Client: The target is an RNA polymerase sigma-70 region 2 domain-containing protein from Clostridium.

Target sequence: MLENINEQVMIIKNDKERVSLFINEYKQFIIAYCNKSLKRYIDINNDDEYSIALMAFYESIKSYDISKGSFFSYAQRVIKFRLIDYYRKNKTLLNEKSIEEDKENKDKFF

Starting antibody Fv: VH: QVQLLESGAVLARPGTSVKISCKASGFSITYSSLHWVKQRPGQGLEWIGGNYPVYGRVMYDPKFQGRVTITADTSTSTVFMELSSLRSEDTAVYYCARQYNGNLDYWGQGTLVTVSS VL: DIQMTQSPSSLSASVGDRVTITCKASQDIYLLLSWYQQKPEKAPKSLIYYASNLQDGVPSRFSGSGSGTDYTLTISSLQPEDFATYYCLQSLSNPWTFGGGTKVEIK

Consultant: All structures and binding effects here are computed predictions that experiments would have to confirm.

Client: Numbering each chain sequentially, with HC or LC marking antibody residues, the first trial is LC N53D. The asparagine grazes target Q28 and A32. What happens?

Consultant: Predicted affinity is far lower, and no reliable pose emerges. A negative charge may be poorly tolerated beside the nonpolar A32.

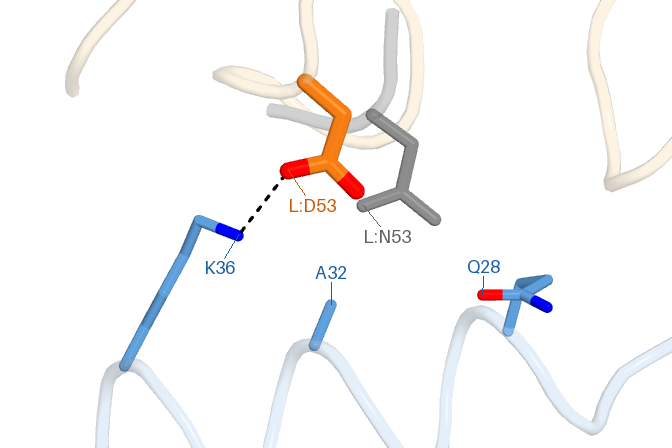
LC N53D near Q28, A32 and K36, with the old side chain gray, the new one orange and target residues blue. Throughout, dashed lines are the polar contacts of just the one model drawn; the text follows the consensus of the predictions, so the two can differ.

Client: What about LC L92I, where the leucine rests on target I5?

Consultant: It ranks lower. Isoleucine meets F72 instead, and LC L31 loses target F29. Branching nearer the backbone may change how the loop sits.

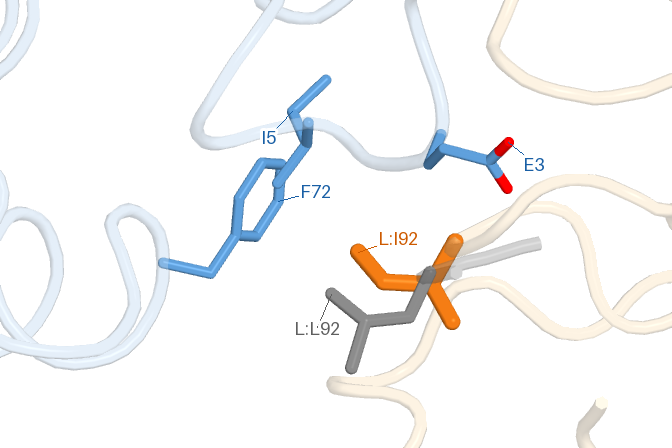
LC L92I with target E3, I5 and F72.

Client: LC Y30 lies against target S70, F72 and S73. How does LC Y30G fare?

Consultant: It brings a large predicted loss, with no dependable pose. Glycine presumably leaves that patch uncovered and loosens the loop.

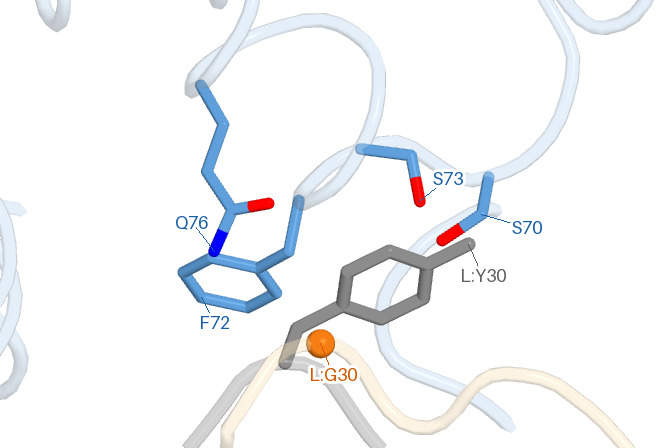
LC Y30G with target S70, F72, S73 and Q76.

Client: Suppose the light touch on target Q28 and A32 changes through LC N53Y?

Consultant: The modelled interaction gets much weaker. Tyrosine packs on A32, and LC Y30 gains a hydrogen bond to target S70, so the contacts don't explain the drop. The ring may be too bulky.

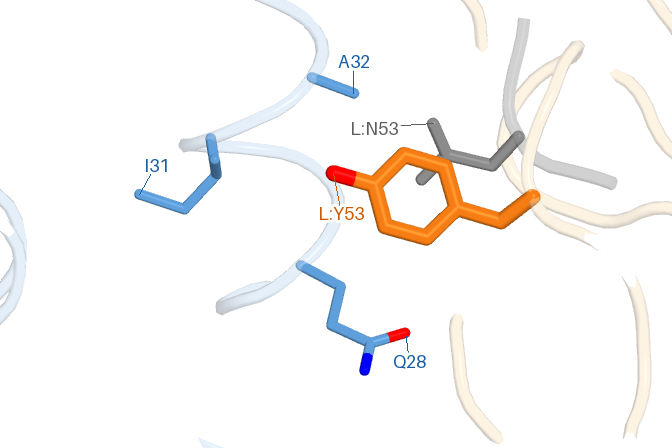
LC N53Y with target Q28, I31 and A32.

Client: Next is HC Y52I/Y55W with LC S91D. HC Y52 brushes target Q8, and LC S91 brushes I5. HC Y55 hydrogen-bonds to Q8 and packs on Q8, I12 and F22.

Consultant: The combination ranks far lower and yields no trustworthy pose. The lost hydroxyls, extra bulk or new charge could each be responsible.

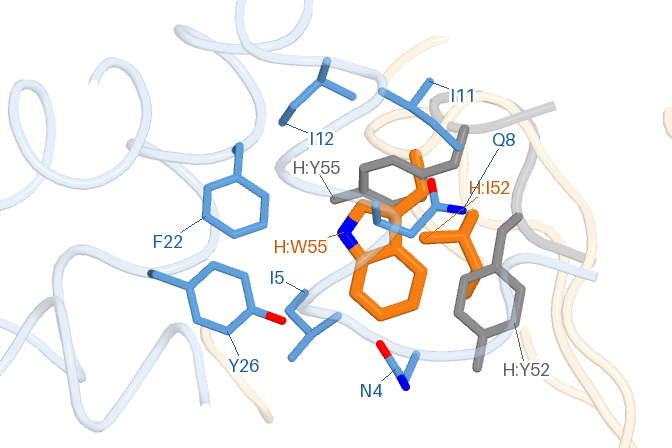
HC Y52I/Y55W with target residues including Q8, I12 and F22.

Client: And HC Y100H, where tyrosine only skims target E25?

Consultant: Predicted affinity is essentially unchanged. Histidine skims E25 too, suggesting the ring matters little, and new contacts elsewhere with target L2 bring no net benefit. The starting design remains the baseline, the best so far.

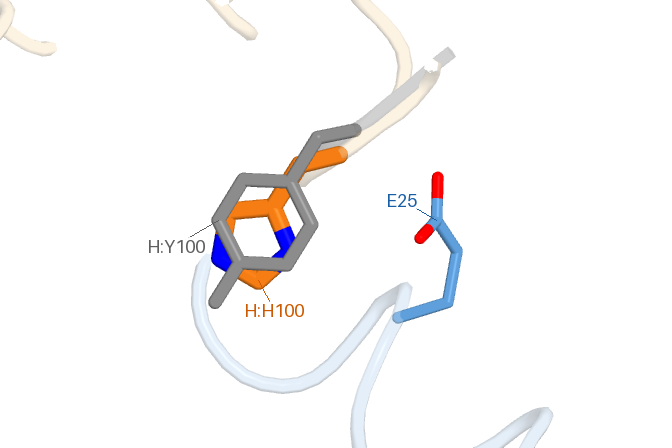
HC Y100H with target E25.

Client: What does LC N53I do to the asparagine's faint contact with target Q28 and A32?

Consultant: It gives a predicted gain and becomes the baseline. Isoleucine packs against both residues. Given the aspartate and tyrosine results, this spot seems to suit a medium-sized nonpolar side chain.

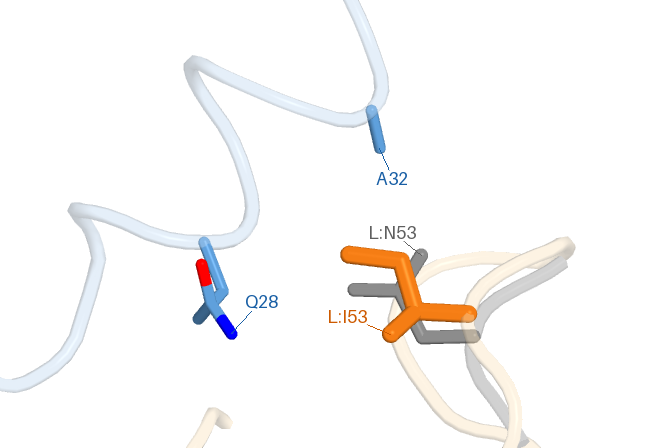
LC N53I with target Q28 and A32.

Client: Now HC Y55L/Y100A with LC Y49I. HC Y55 packs on target L2, Q8, I12 and F22 and hydrogen-bonds to Q8. HC Y100 grazes N24 and E25, and LC Y49 rests on Q28.

Consultant: Predicted affinity is higher, so all three join the baseline. HC L55 packs on Q8 and I11 without the hydrogen bond, HC A100 grazes E25, and LC I49 keeps Q28, although HC N101 and LC I53 lose it. Smaller side chains may fit more comfortably, but no single substitution can take the credit.

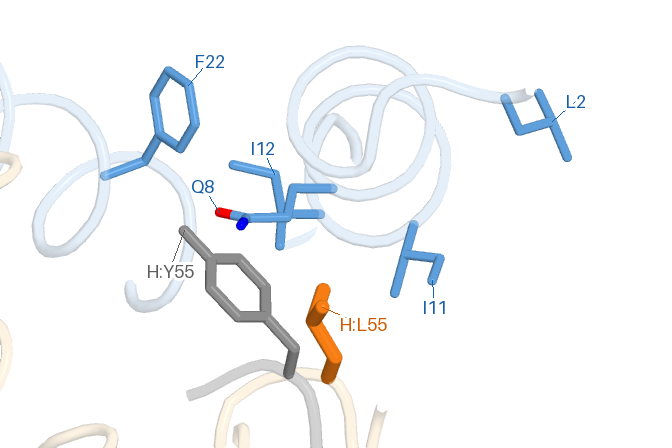
HC Y55L with target L2, Q8, I11, I12 and F22.

Client: LC Y30 now covers target S70, F72, S73 and Q76. What about LC Y30L?

Consultant: The modelled interaction gets weaker. Leucine keeps F72 and S73, and its backbone hydrogen-bonds to Q76, but S70 is lost, as are antibody contacts with R18 and F29. Considering glycine as well, the broad ring probably covers this patch best.

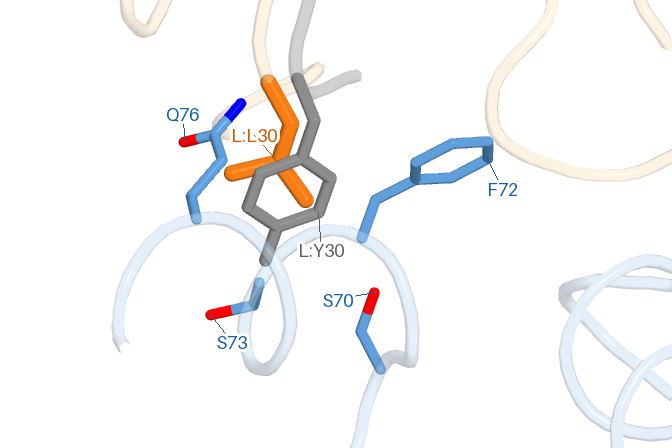
LC Y30L with target S70, F72, S73 and Q76.

Client: And HC L55R, replacing the leucine on target Q8 and I11?

Consultant: That ranks much lower. Arginine retains only Q8, and its charge is likely a poor match for the hydrophobic I11.

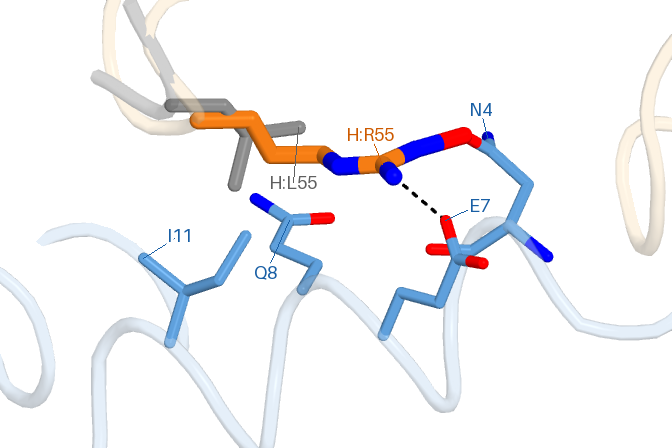
HC L55R with target N4, E7, Q8 and I11.

Client: Consider HC L55V with LC L31A/S93E. HC L55 sits on target Q8 and I11, LC L31 on F29, A32, Y33 and K36, and LC S93 just reaches E3 and N4.

Consultant: The predicted loss is large. Valine keeps both partners and glutamate grazes N4, but alanine makes no lasting contact. LC Y50 also loses target Y26 and its hydrogen bond to the E25 backbone. Shortening LC L31 is a plausible cause, though this trial cannot isolate it.

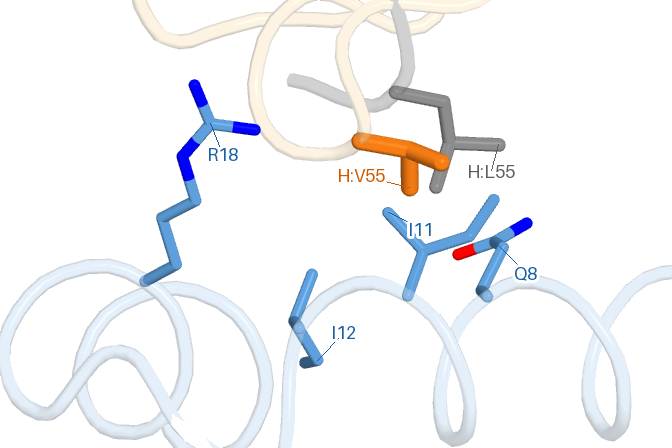
HC L55V with target Q8, I11, I12 and R18.

Client: HC R57 forms a salt bridge with target E7. How does HC R57W do?

Consultant: Predicted affinity is much lower. Tryptophan packs on E7 and I11, which apparently cannot make up for the charge pairing.

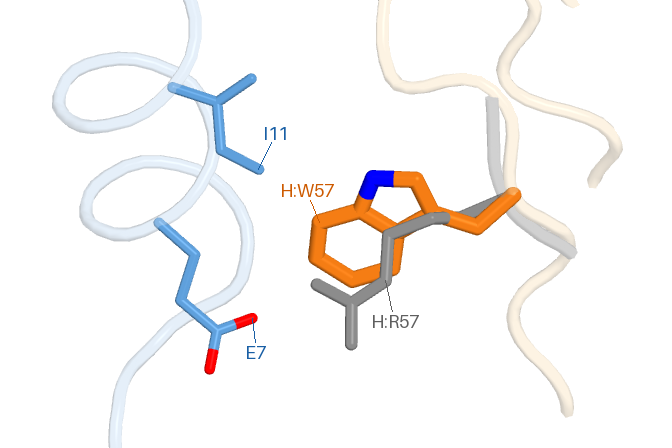
HC R57W with target E7 and I11.

Client: What about HC A100P, where alanine makes only a glancing contact with target E25?

Consultant: The design ranks far lower. Proline still grazes E25, but HC G102 loses its backbone hydrogen bond to it, and contacts with target R18 and F29 disappear. Tyrosine, histidine and alanine all seem tolerated, so proline's constrained backbone probably distorts the loop.

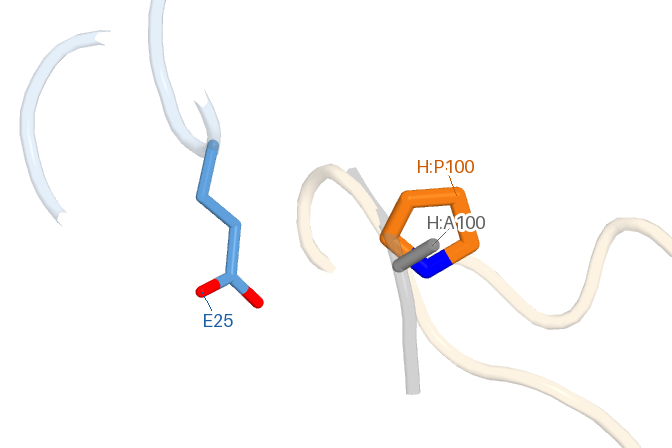
HC A100P with target E25.

Client: HC G102 hydrogen-bonds to target E25 through its backbone. What comes of HC G102E?

Consultant: The modelled interaction gets stronger, making this the new baseline. Glutamate hydrogen-bonds to target Y26 and packs on Y26 and F72, while HC Y52 and HC L55 pick up N4. Hydrogen bonds to E25 and R18 go, but reaching aromatic residues that glycine did not touch seems to outweigh that.

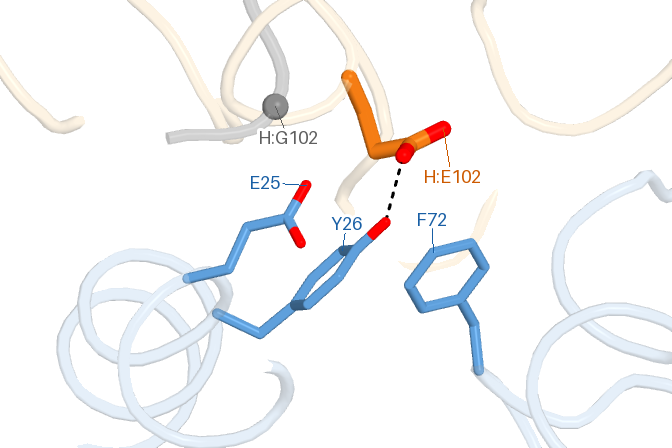
HC G102E with target E25, Y26 and F72.

Client: In this baseline, LC L31 rests on target Y33 and K36. What about LC L31Y?

Consultant: It produces a large predicted loss. Tyrosine keeps both and adds Q76, but LC Y50 loses target A32 and LC S67 loses K36. The larger ring may push its neighbors off the helix.

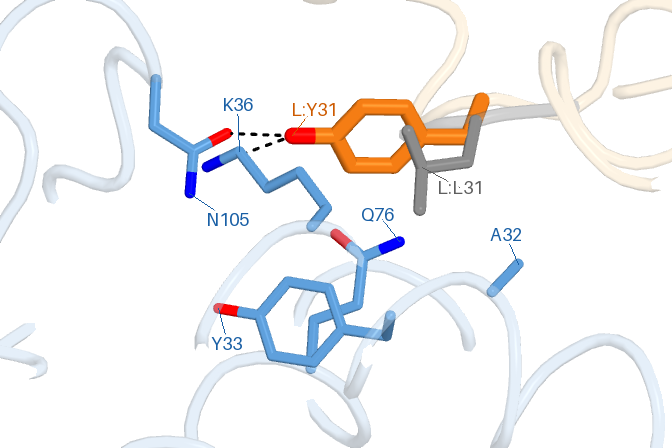
LC L31Y with target residues including Y33, K36 and Q76.

Client: And LC L31A alone, at that same contact with target Y33 and K36?

Consultant: Predicted affinity is far lower, with no reliable pose. Alanine is probably too short to reach them, so leucine's size seems to matter in both directions.

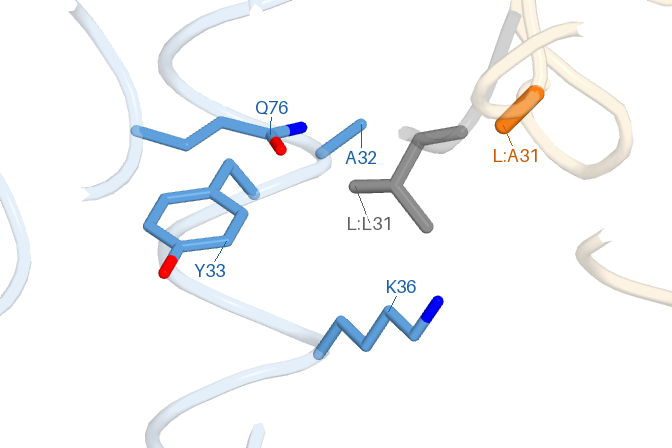
LC L31A with target A32, Y33, K36 and Q76.

Client: Next is LC Y30R/L31S/L92I. LC Y30 packs on target S73, with a backbone hydrogen bond to Q76. LC L31 rests on Y33 and K36, and LC L92 on E3 and F72.

Consultant: This ranks much lower, and the pose shifts. Arginine forms a salt bridge with E3 and a hydrogen bond to S70, but serine has no stable partner and isoleucine keeps only E3. HC Y52 also loses target N4. The new polar bonds seemingly cannot replace the lost packing, though the blame can't be apportioned.

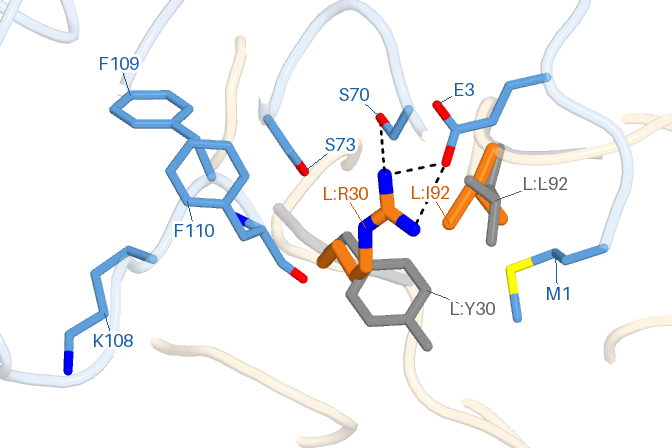
LC Y30R/L92I, with the old binder laid onto the new pose, near target residues including E3, S70 and S73.

Client: Which design is best overall?

Consultant: The one carrying HC Y55L/Y100A/G102E and LC Y49I/N53I. Its predicted affinity is far higher than the starting design's, and its interface is modelled with confidence.

Final sequence: VH: QVQLLESGAVLARPGTSVKISCKASGFSITYSSLHWVKQRPGQGLEWIGGNYPVLGRVMYDPKFQGRVTITADTSTSTVFMELSSLRSEDTAVYYCARQANENLDYWGQGTLVTVSS VL: DIQMTQSPSSLSASVGDRVTITCKASQDIYLLLSWYQQKPEKAPKSLIIYASILQDGVPSRFSGSGSGTDYTLTISSLQPEDFATYYCLQSLSNPWTFGGGTKVEIK

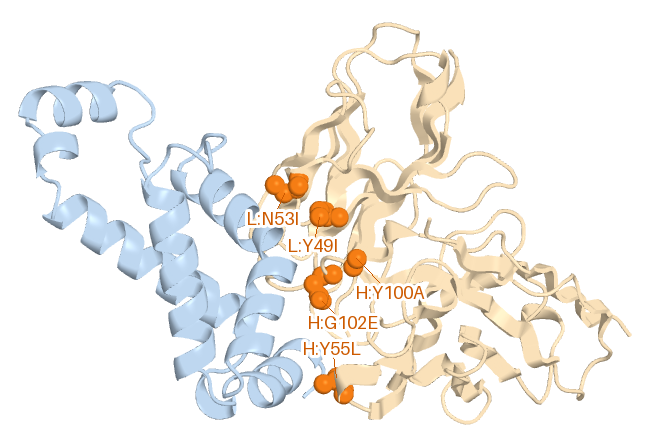
The final complex, with the target pale blue, the binder pale orange and side chains that differ from the start as orange spheres.

Client: So what does this target want from a binder?

Consultant: Along the target helix from Q28 to K36, the predictions favor medium-sized nonpolar side chains, especially leucine at LC 31 and isoleucine at LC 53, alongside LC I49 and LC Y50. Around target F72 and S73, they favor tyrosine at LC 30 and leucine at LC 92, with glutamate at HC 102 bonding to target Y26. Near the target's N-terminus, they favor HC R57 paired with E7 and uncharged packing from HC L55, while HC Y52 and LC N94 hydrogen-bond to N4.

They disfavor shrinking LC Y30 or LC L31, tyrosine at LC 31 or LC 53, aspartate at LC 53, arginine at HC 55, proline at HC 100, and trading the E7 salt bridge for bulk.